Q: The target is PqqD from Spiribacter, a peptide chaperone in pyrroloquinoline quinone biosynthesis: MNGDVRVRLSAGMRLQWETAQSAYVMLYPEGMIKLNEPAGEILSRCDGRTVDALIGDLQQAFPRADLTADVITFLEEADSKGWLRTTKGEDDGY

The starting binder is an antibody Fv: VH: EVQLQESGTELVKPGASVKISCKASGYRFKLGESHWVKQRPEQGLEWIGYIMPANGKTKYNEKFKVKATLTADQSSSTAYMQLNSLTSEDSAVYFCKRTYLLIDLESYWGQGTTLTVSS VL: DIELTQSPSSLSASLGGKVTITCKASQDVNGFVGWYQHKPGKGPRLLIHYASSLLPGIPSRFRGSGSGRDYSFSISNLEGGDIATYYCLQTLDGYTFGGGTKLEIK

The two are predicted to dock like this:
């Protein structure tokens, strides 16, 4: 997955913070799934930004670890599950 | 493949401390959560807490907040649990458990560490 | 903390039969209940999440149901390989295991 790819949650999926659980949950038409904290932190940044921008923002939260490969692997797994929509940047947008 | 290797069986005296390790391979250690679970034959399974190695954040079952201290070493891909002020009630099998994406779906377990606290 | 009361503590049943295990939470857990199978010498295995959703590779003879505070788990067409201890688990706020149910098959 290239760093200039834009990522957002697929239609019908919704990320929600659950205060009672202190965790993110993923809502989909058939139910919900509780996420671990890293998955929630990554998916909460899937708002149409580029992968590079997502990694950069996440690295500010975790400055002592190189998370690039971990995040790319996670995004590819999430994309393969149909959780993400990906688009290439538009020429007029760059 | 995710694999978790725990430290071996421990025999310790009351009042001492012990540090149990859980070395991970085949998964993204930094972004995972390392959980610890206590098993006693008559008491079943009890969740102790977790640590996120990327930033050191922890969450504890209130019952274990004083008893246990969770740490992680990213360079060795190893999570640790220290148990303090040991009593015979701390004699149990302790499992490490890892989650990566979904708490409800992915569960990888170590083989268990048997701790015996004896006078 | 949320408590789970799991019943019964042990079961004995025949091959090909059916068993049902119940789990009652001390408060509404909004379907955040899972069911684990634990065999001696192995790590626990998650069978069901979100009350009723089977994990990949789990046979449909394992079933879960329930809502609010009241949850149940059943095994149909019992096989020898089903001899284990079964636990409910809540994940709404931290983790809490039920007391477990030891299943024996004659």

How does it sit?

A: The structures and binding effects here are computed, so they are plausible guesses rather than measurements. Numbering is sequential along each chain. Binder residues are marked heavy or light, and unmarked residues are the target's.

Heavy CDR1 lies against L67 and D70, heavy CDR2 meets E37, P38 and F62, and heavy CDR3 runs along I33 to N36, reaching F74 and W83. The light chain covers Q21, V25, M32 and K34.

Q: The first round is heavy K30H + light Y50G. What happens?

A: Heavy K30 hydrogen-bonds to the D66 backbone and rests on L67, while light Y50 touches M32. Predicted binding is about unchanged. The histidine meets A65 and hydrogen-bonds to D70, perhaps offsetting the lost tyrosine contact. The starting design remains the incumbent.

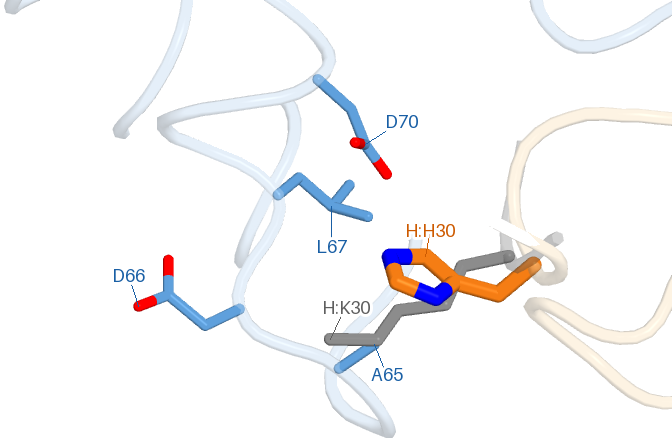
Heavy K30H near D66 and D70, with the old side chain gray, the new one orange and target residues blue. Only one of the repeated predictions is pictured each time, with dashes for its possible hydrogen bonds; the text counts only contacts that most of the models share.

Q: What about heavy T99M + Y100H + L102I + D104L?

A: Heavy T99 and heavy D104 graze the target, the heavy Y100 backbone bonds to N36, and heavy L102 nestles against I33, L35 and W83. The result is a large predicted loss. No reliable pose emerges, so contacts cannot explain it.

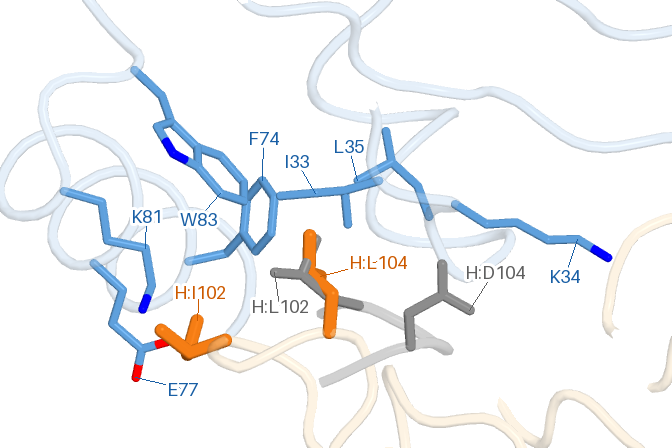
Heavy L102I + D104L, laid onto the earlier pose, near I33, L35 and W83.

Q: And heavy L31K + L101Y + D104Y + light Y50K?

A: Heavy L31 contacts P38, L67 and D70, heavy L101 meets F74, heavy D104 brushes I33, and light Y50 touches M32. This variant is expected to be a much weaker binder. Its placement is uncertain, so a cost for burying lysine near P38 is only a guess.

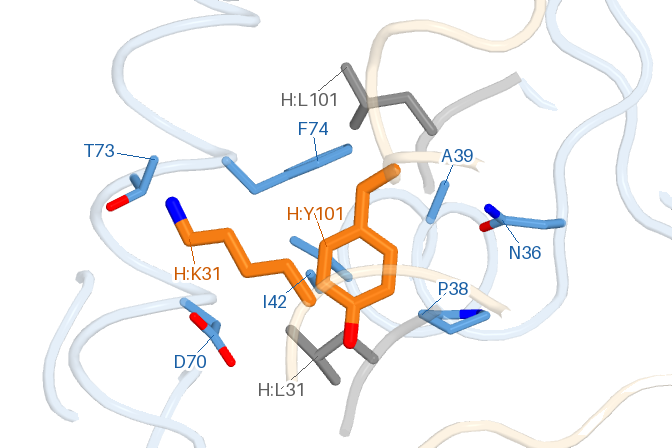
Heavy L101Y + L31K around P38, D70 and F74.

Q: What does heavy M52L + A54V do?

A: Heavy M52 lies on E37 and P38, and heavy A54 just reaches F62. The pair is predicted to bind more tightly and becomes the incumbent. Leucine keeps P38, valine reaches L67, and heavy K30 gains a salt bridge to D70. Compact aliphatic groups probably suit this nonpolar patch.

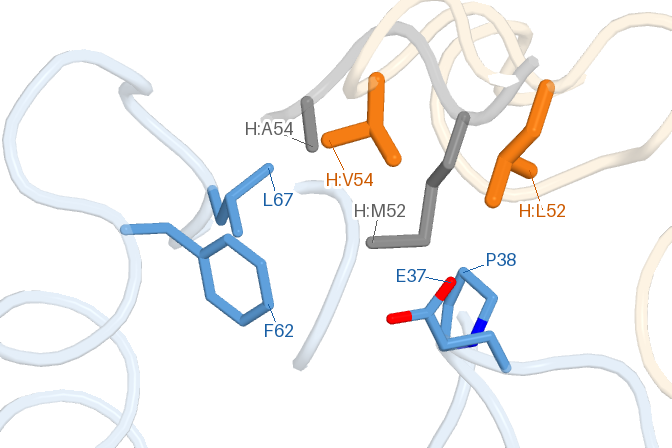
Heavy M52L + A54V beside P38, F62 and L67.

Q: How does heavy L52F + light L92Y fare?

A: Heavy L52 rests on P38, while light L92 touches Q21 and bonds through its backbone to K34. It is a predicted loss. The rings add E37 and A20, but that bond disappears, as does one from heavy L31 to N36. Extra bulk may displace the backbones.

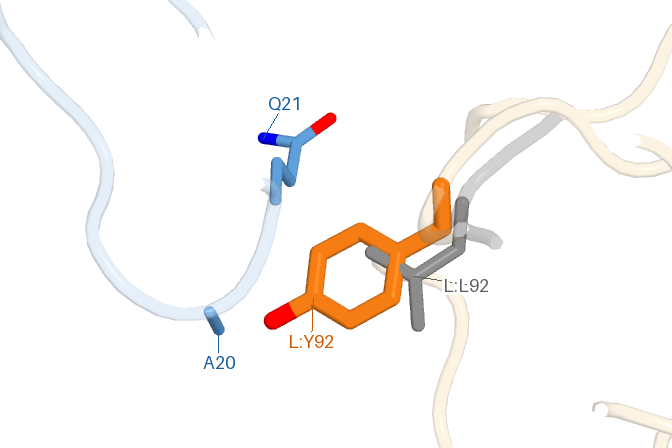
Light L92Y next to A20 and Q21.

Q: And heavy Y27N + light F32W?

A: Heavy Y27 has no stable contact, and light F32 now leans on M32. This is expected to be a stronger binder, and both mutations carry forward. Tryptophan spans Q21, V25, M32 and K34, while asparagine only skims D70. The broader ring is the likelier cause, though it is not tested alone.

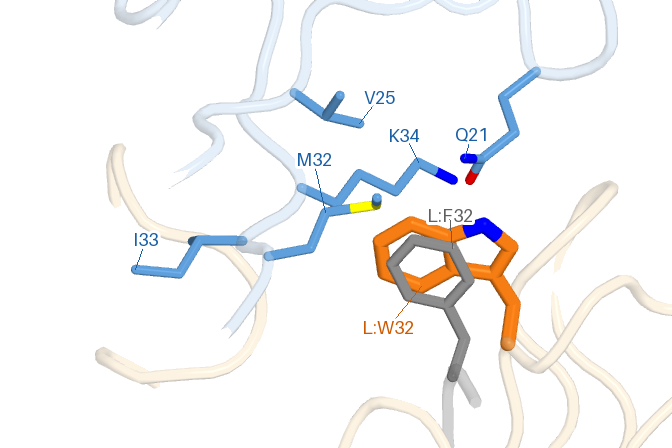
Light F32W among Q21, V25, M32 and K34.

Q: What comes of heavy R28S + L102K?

A: Heavy R28 forms a salt bridge with E77, and heavy L102 lies against K81 and W83. The prediction hardly moves, so the incumbent stays. Serine hydrogen-bonds to D70, and lysine keeps both neighbours and adds I33. Its long carbon chain may substitute for leucine despite the like charge of K81.

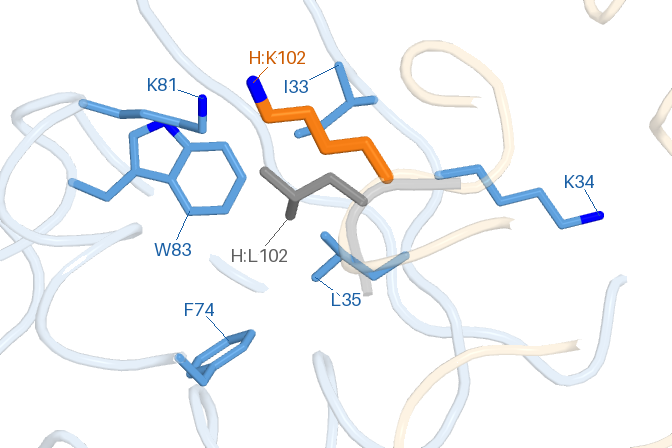
Heavy L102K near I33, K81 and W83.

Q: What about heavy K30H + D104H?

A: Heavy K30 holds the D66 backbone and pairs with D70, while heavy D104 grazes K34. The variant is predicted to bind more weakly. Both histidines make only glancing contact. The lost salt bridge may explain it, since heavy K30 lacks that bridge in the first round, where the same swap is tolerated.

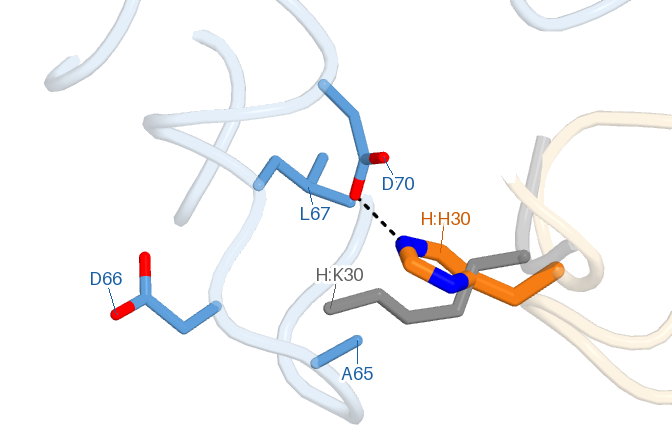
Heavy K30H alongside D66, L67 and D70.

Q: And heavy L31N + E33N + L101I + L102F?

A: Heavy L31, heavy E33 and heavy L101 all engage N36, those leucines also cover P38, and heavy L102 meets K81 and W83. The predicted loss is large. Without a trustworthy pose, the cause stays open.

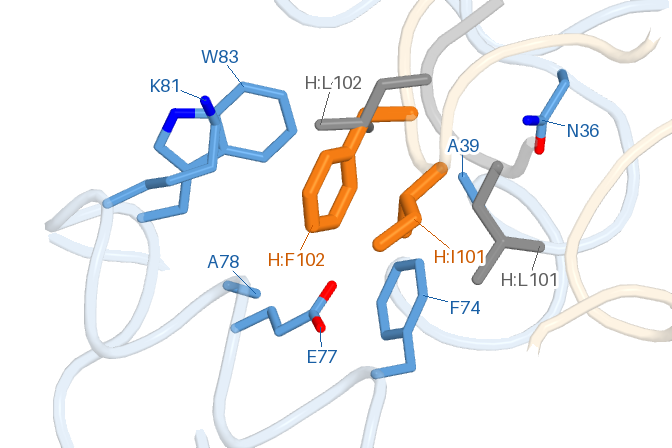
Heavy L102F + L101I around N36, F74 and W83.

Q: How about heavy N27Q + G32D?

A: The old residues brush D70 and N36, respectively. Predicted binding stays level, and neither mutation is kept. Glutamine hydrogen-bonds to T73 and heavy Y100 to E77, but heavy L101 loses its backbone bond to N36, so the changes may cancel.

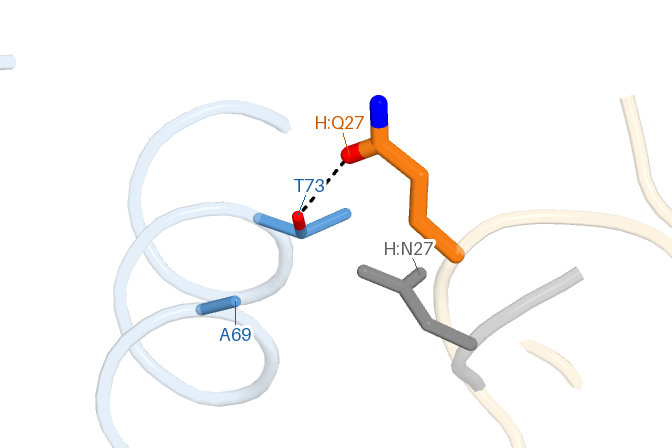
Heavy N27Q beside A69 and T73.

Q: What follows from heavy G32P + L52W + L102H + light Y50E?

A: Heavy G32 skims N36, heavy L52 covers P38, heavy L102 meets K81 and W83, and light Y50 touches M32. This is expected to be a weaker binder. Tryptophan spreads to E37, E41 and F62, and histidine shifts to I33 and K34. The lost heavy K30 salt bridge and repulsion between heavy E33 and E37 may outweigh that added surface.

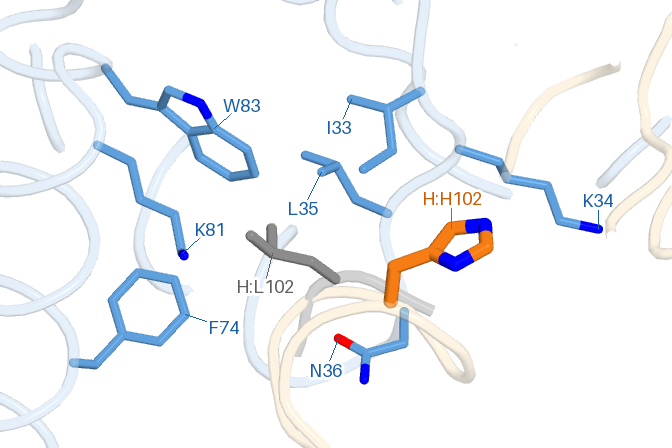
Heavy L102H near I33, K34 and W83.

Q: And heavy L102Q + D104G?

A: The leucine sits against K81 and W83, and the aspartate just reaches K34. It is a predicted tie, leaving the incumbent in place. Glutamine settles on I33 and glycine makes no lasting contact, suggesting that neither old side chain is essential.

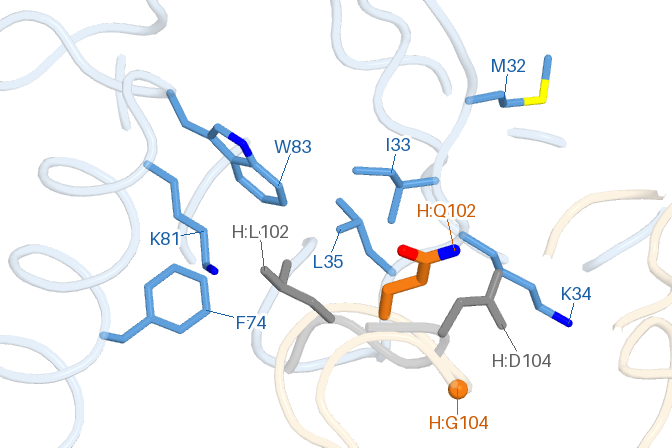
Heavy L102Q + D104G around I33, K34 and W83.

Q: What does heavy L105G + light L92I change?

A: These leucines touch I33 and Q21, respectively. Expected binding is much the same, so the incumbent holds. Isoleucine keeps Q21 and bonds through its backbone to K34. Glycine gives up I33, but heavy L102 and light W32 pick it up, possibly compensating.

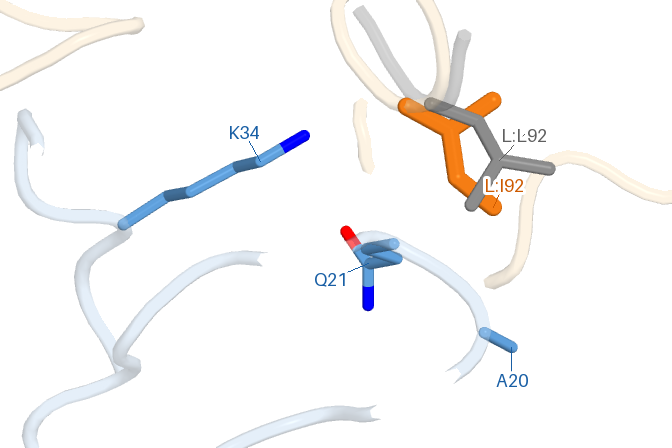
Light L92I beside Q21 and K34.

Q: What about heavy Y100V + L101Q + L102G + light T91N?

A: Heavy Y100 grazes N36, while heavy L101 pairs with its backbone and covers P38, A39 and F74. Heavy L102 meets K81 and W83, and the light T91 backbone bonds to K34. The set brings a predicted gain and becomes the incumbent.

Glutamine keeps F74 and hydrogen-bonds to E77, and glycine takes over the N36 backbone bond. Asparagine preserves the K34 bond, and valine has no stable contact. Glycine's flexibility may let the loop reseat, but no mutation is isolated.

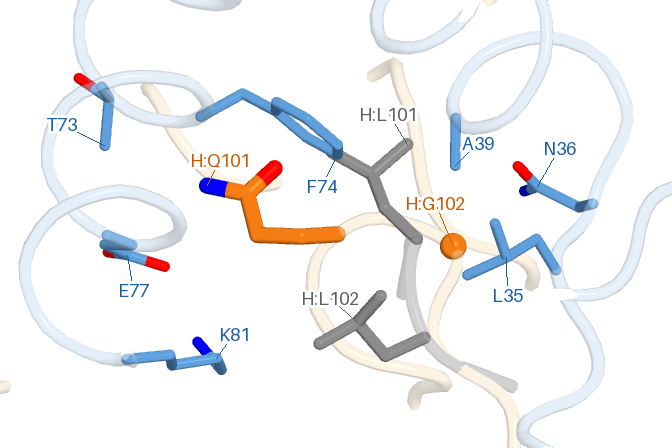
Heavy L101Q + L102G among N36, F74 and E77.

Q: How does heavy F29S + K30L do?

A: Heavy F29 brushes D70, while heavy K30 bonds to the D66 backbone, lies on L67 and pairs with D70. The variant is predicted to bind more weakly. Serine still skims D70, and leucine touches L67 and D70 without either polar link, again suggesting that lysine's charged tip matters.

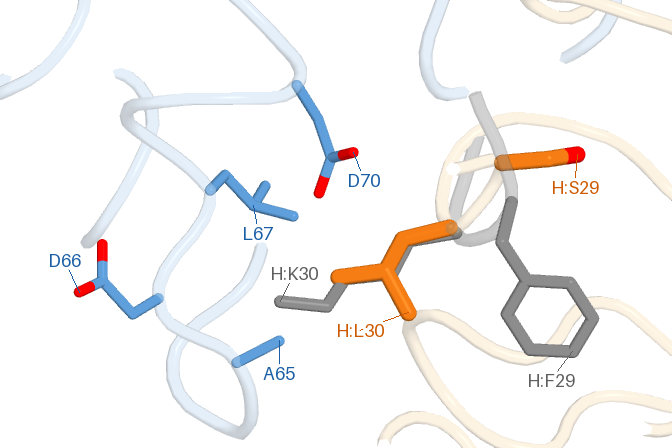
Heavy K30L + F29S near D66, L67 and D70.

Q: And heavy G102L + D104S?

A: The old residues pair backbone to backbone with N36 and K34, respectively. A large predicted loss follows. Leucine contacts F74, E77, A78 and W83, serine loses touch, and both backbone bonds vanish. Side-chain packing apparently cannot replace that pairing in this version of the loop.

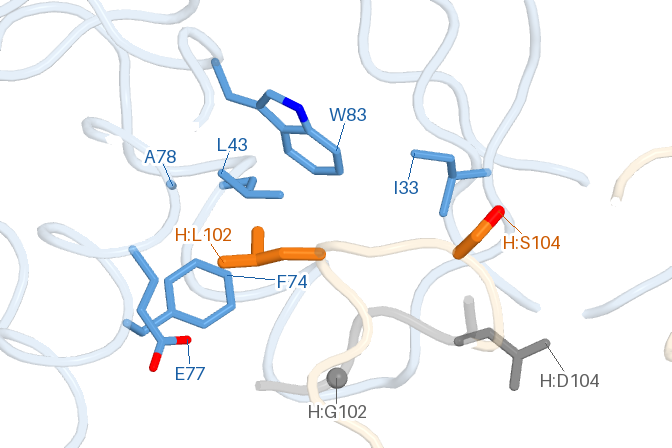
Heavy G102L + D104S near F74, E77 and W83, with the old binder laid onto the new pose.

Q: What happens with heavy G26E + G102R + L105T + light S53G?

A: Heavy G102 bonds to N36 and heavy L105 rests on I33, while heavy G26 and light S53 graze D70 and E30, respectively. This is expected to be a far weaker binder. Arginine loses the N36 bond, threonine scarcely reaches I33, and glutamate lands near the like charge of E77. Any of these could contribute.

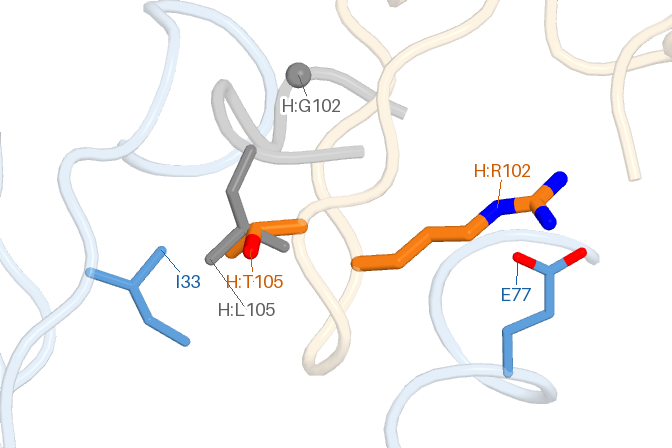
Heavy G102R + L105T near I33 and E77, with the old binder laid onto the new pose.

Q: Which design is best overall?

A: The one carrying heavy Y27N + M52L + A54V + Y100V + L101Q + L102G and light F32W + T91N. It is predicted to bind far more tightly than the start, with a confidently modelled interface: VH: EVQLQESGTELVKPGASVKISCKASGNRFKLGESHWVKQRPEQGLEWIGYILPVNGKTKYNEKFKVKATLTADQSSSTAYMQLNSLTSEDSAVYFCKRTVQGIDLESYWGQGTTLTVSS VL: DIELTQSPSSLSASLGGKVTITCKASQDVNGWVGWYQHKPGKGPRLLIHYASSLLPGIPSRFRGSGSGRDYSFSISNLEGGDIATYYCLQNLDGYTFGGGTKLEIK

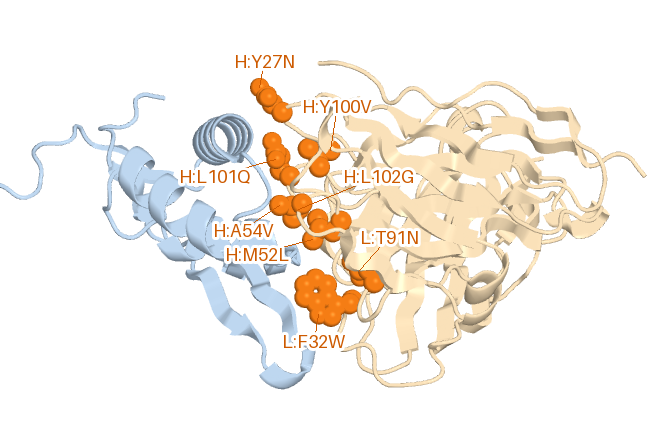
The final complex, with the target pale blue, the binder pale orange and side chains that differ from the start as orange spheres.

Q: So what does this target want from a binder?

A: The predictions favor backbone hydrogen bonds to K34 and N36, supplied by heavy L31, heavy G102, heavy D104, light N91 and light L92. Heavy position 102 tolerates several side chains in the earlier loop, but glycine appears preferred once it holds N36.

On the acidic side, they favor lysine at heavy 30 for D70, with heavy Q101 and the more replaceable heavy R28 facing E77. They also favor compact nonpolar residues at heavy 52 and 54 against P38, F62 and L67, and a broad aromatic at light 32 over V25 and M32.

They lean against aromatics at heavy 52, removing the charge at heavy 30, placing acids near E37 or E77, and disrupting the backbone pairing of heavy CDR3. Because every round combines mutations, each single-position preference remains an inference.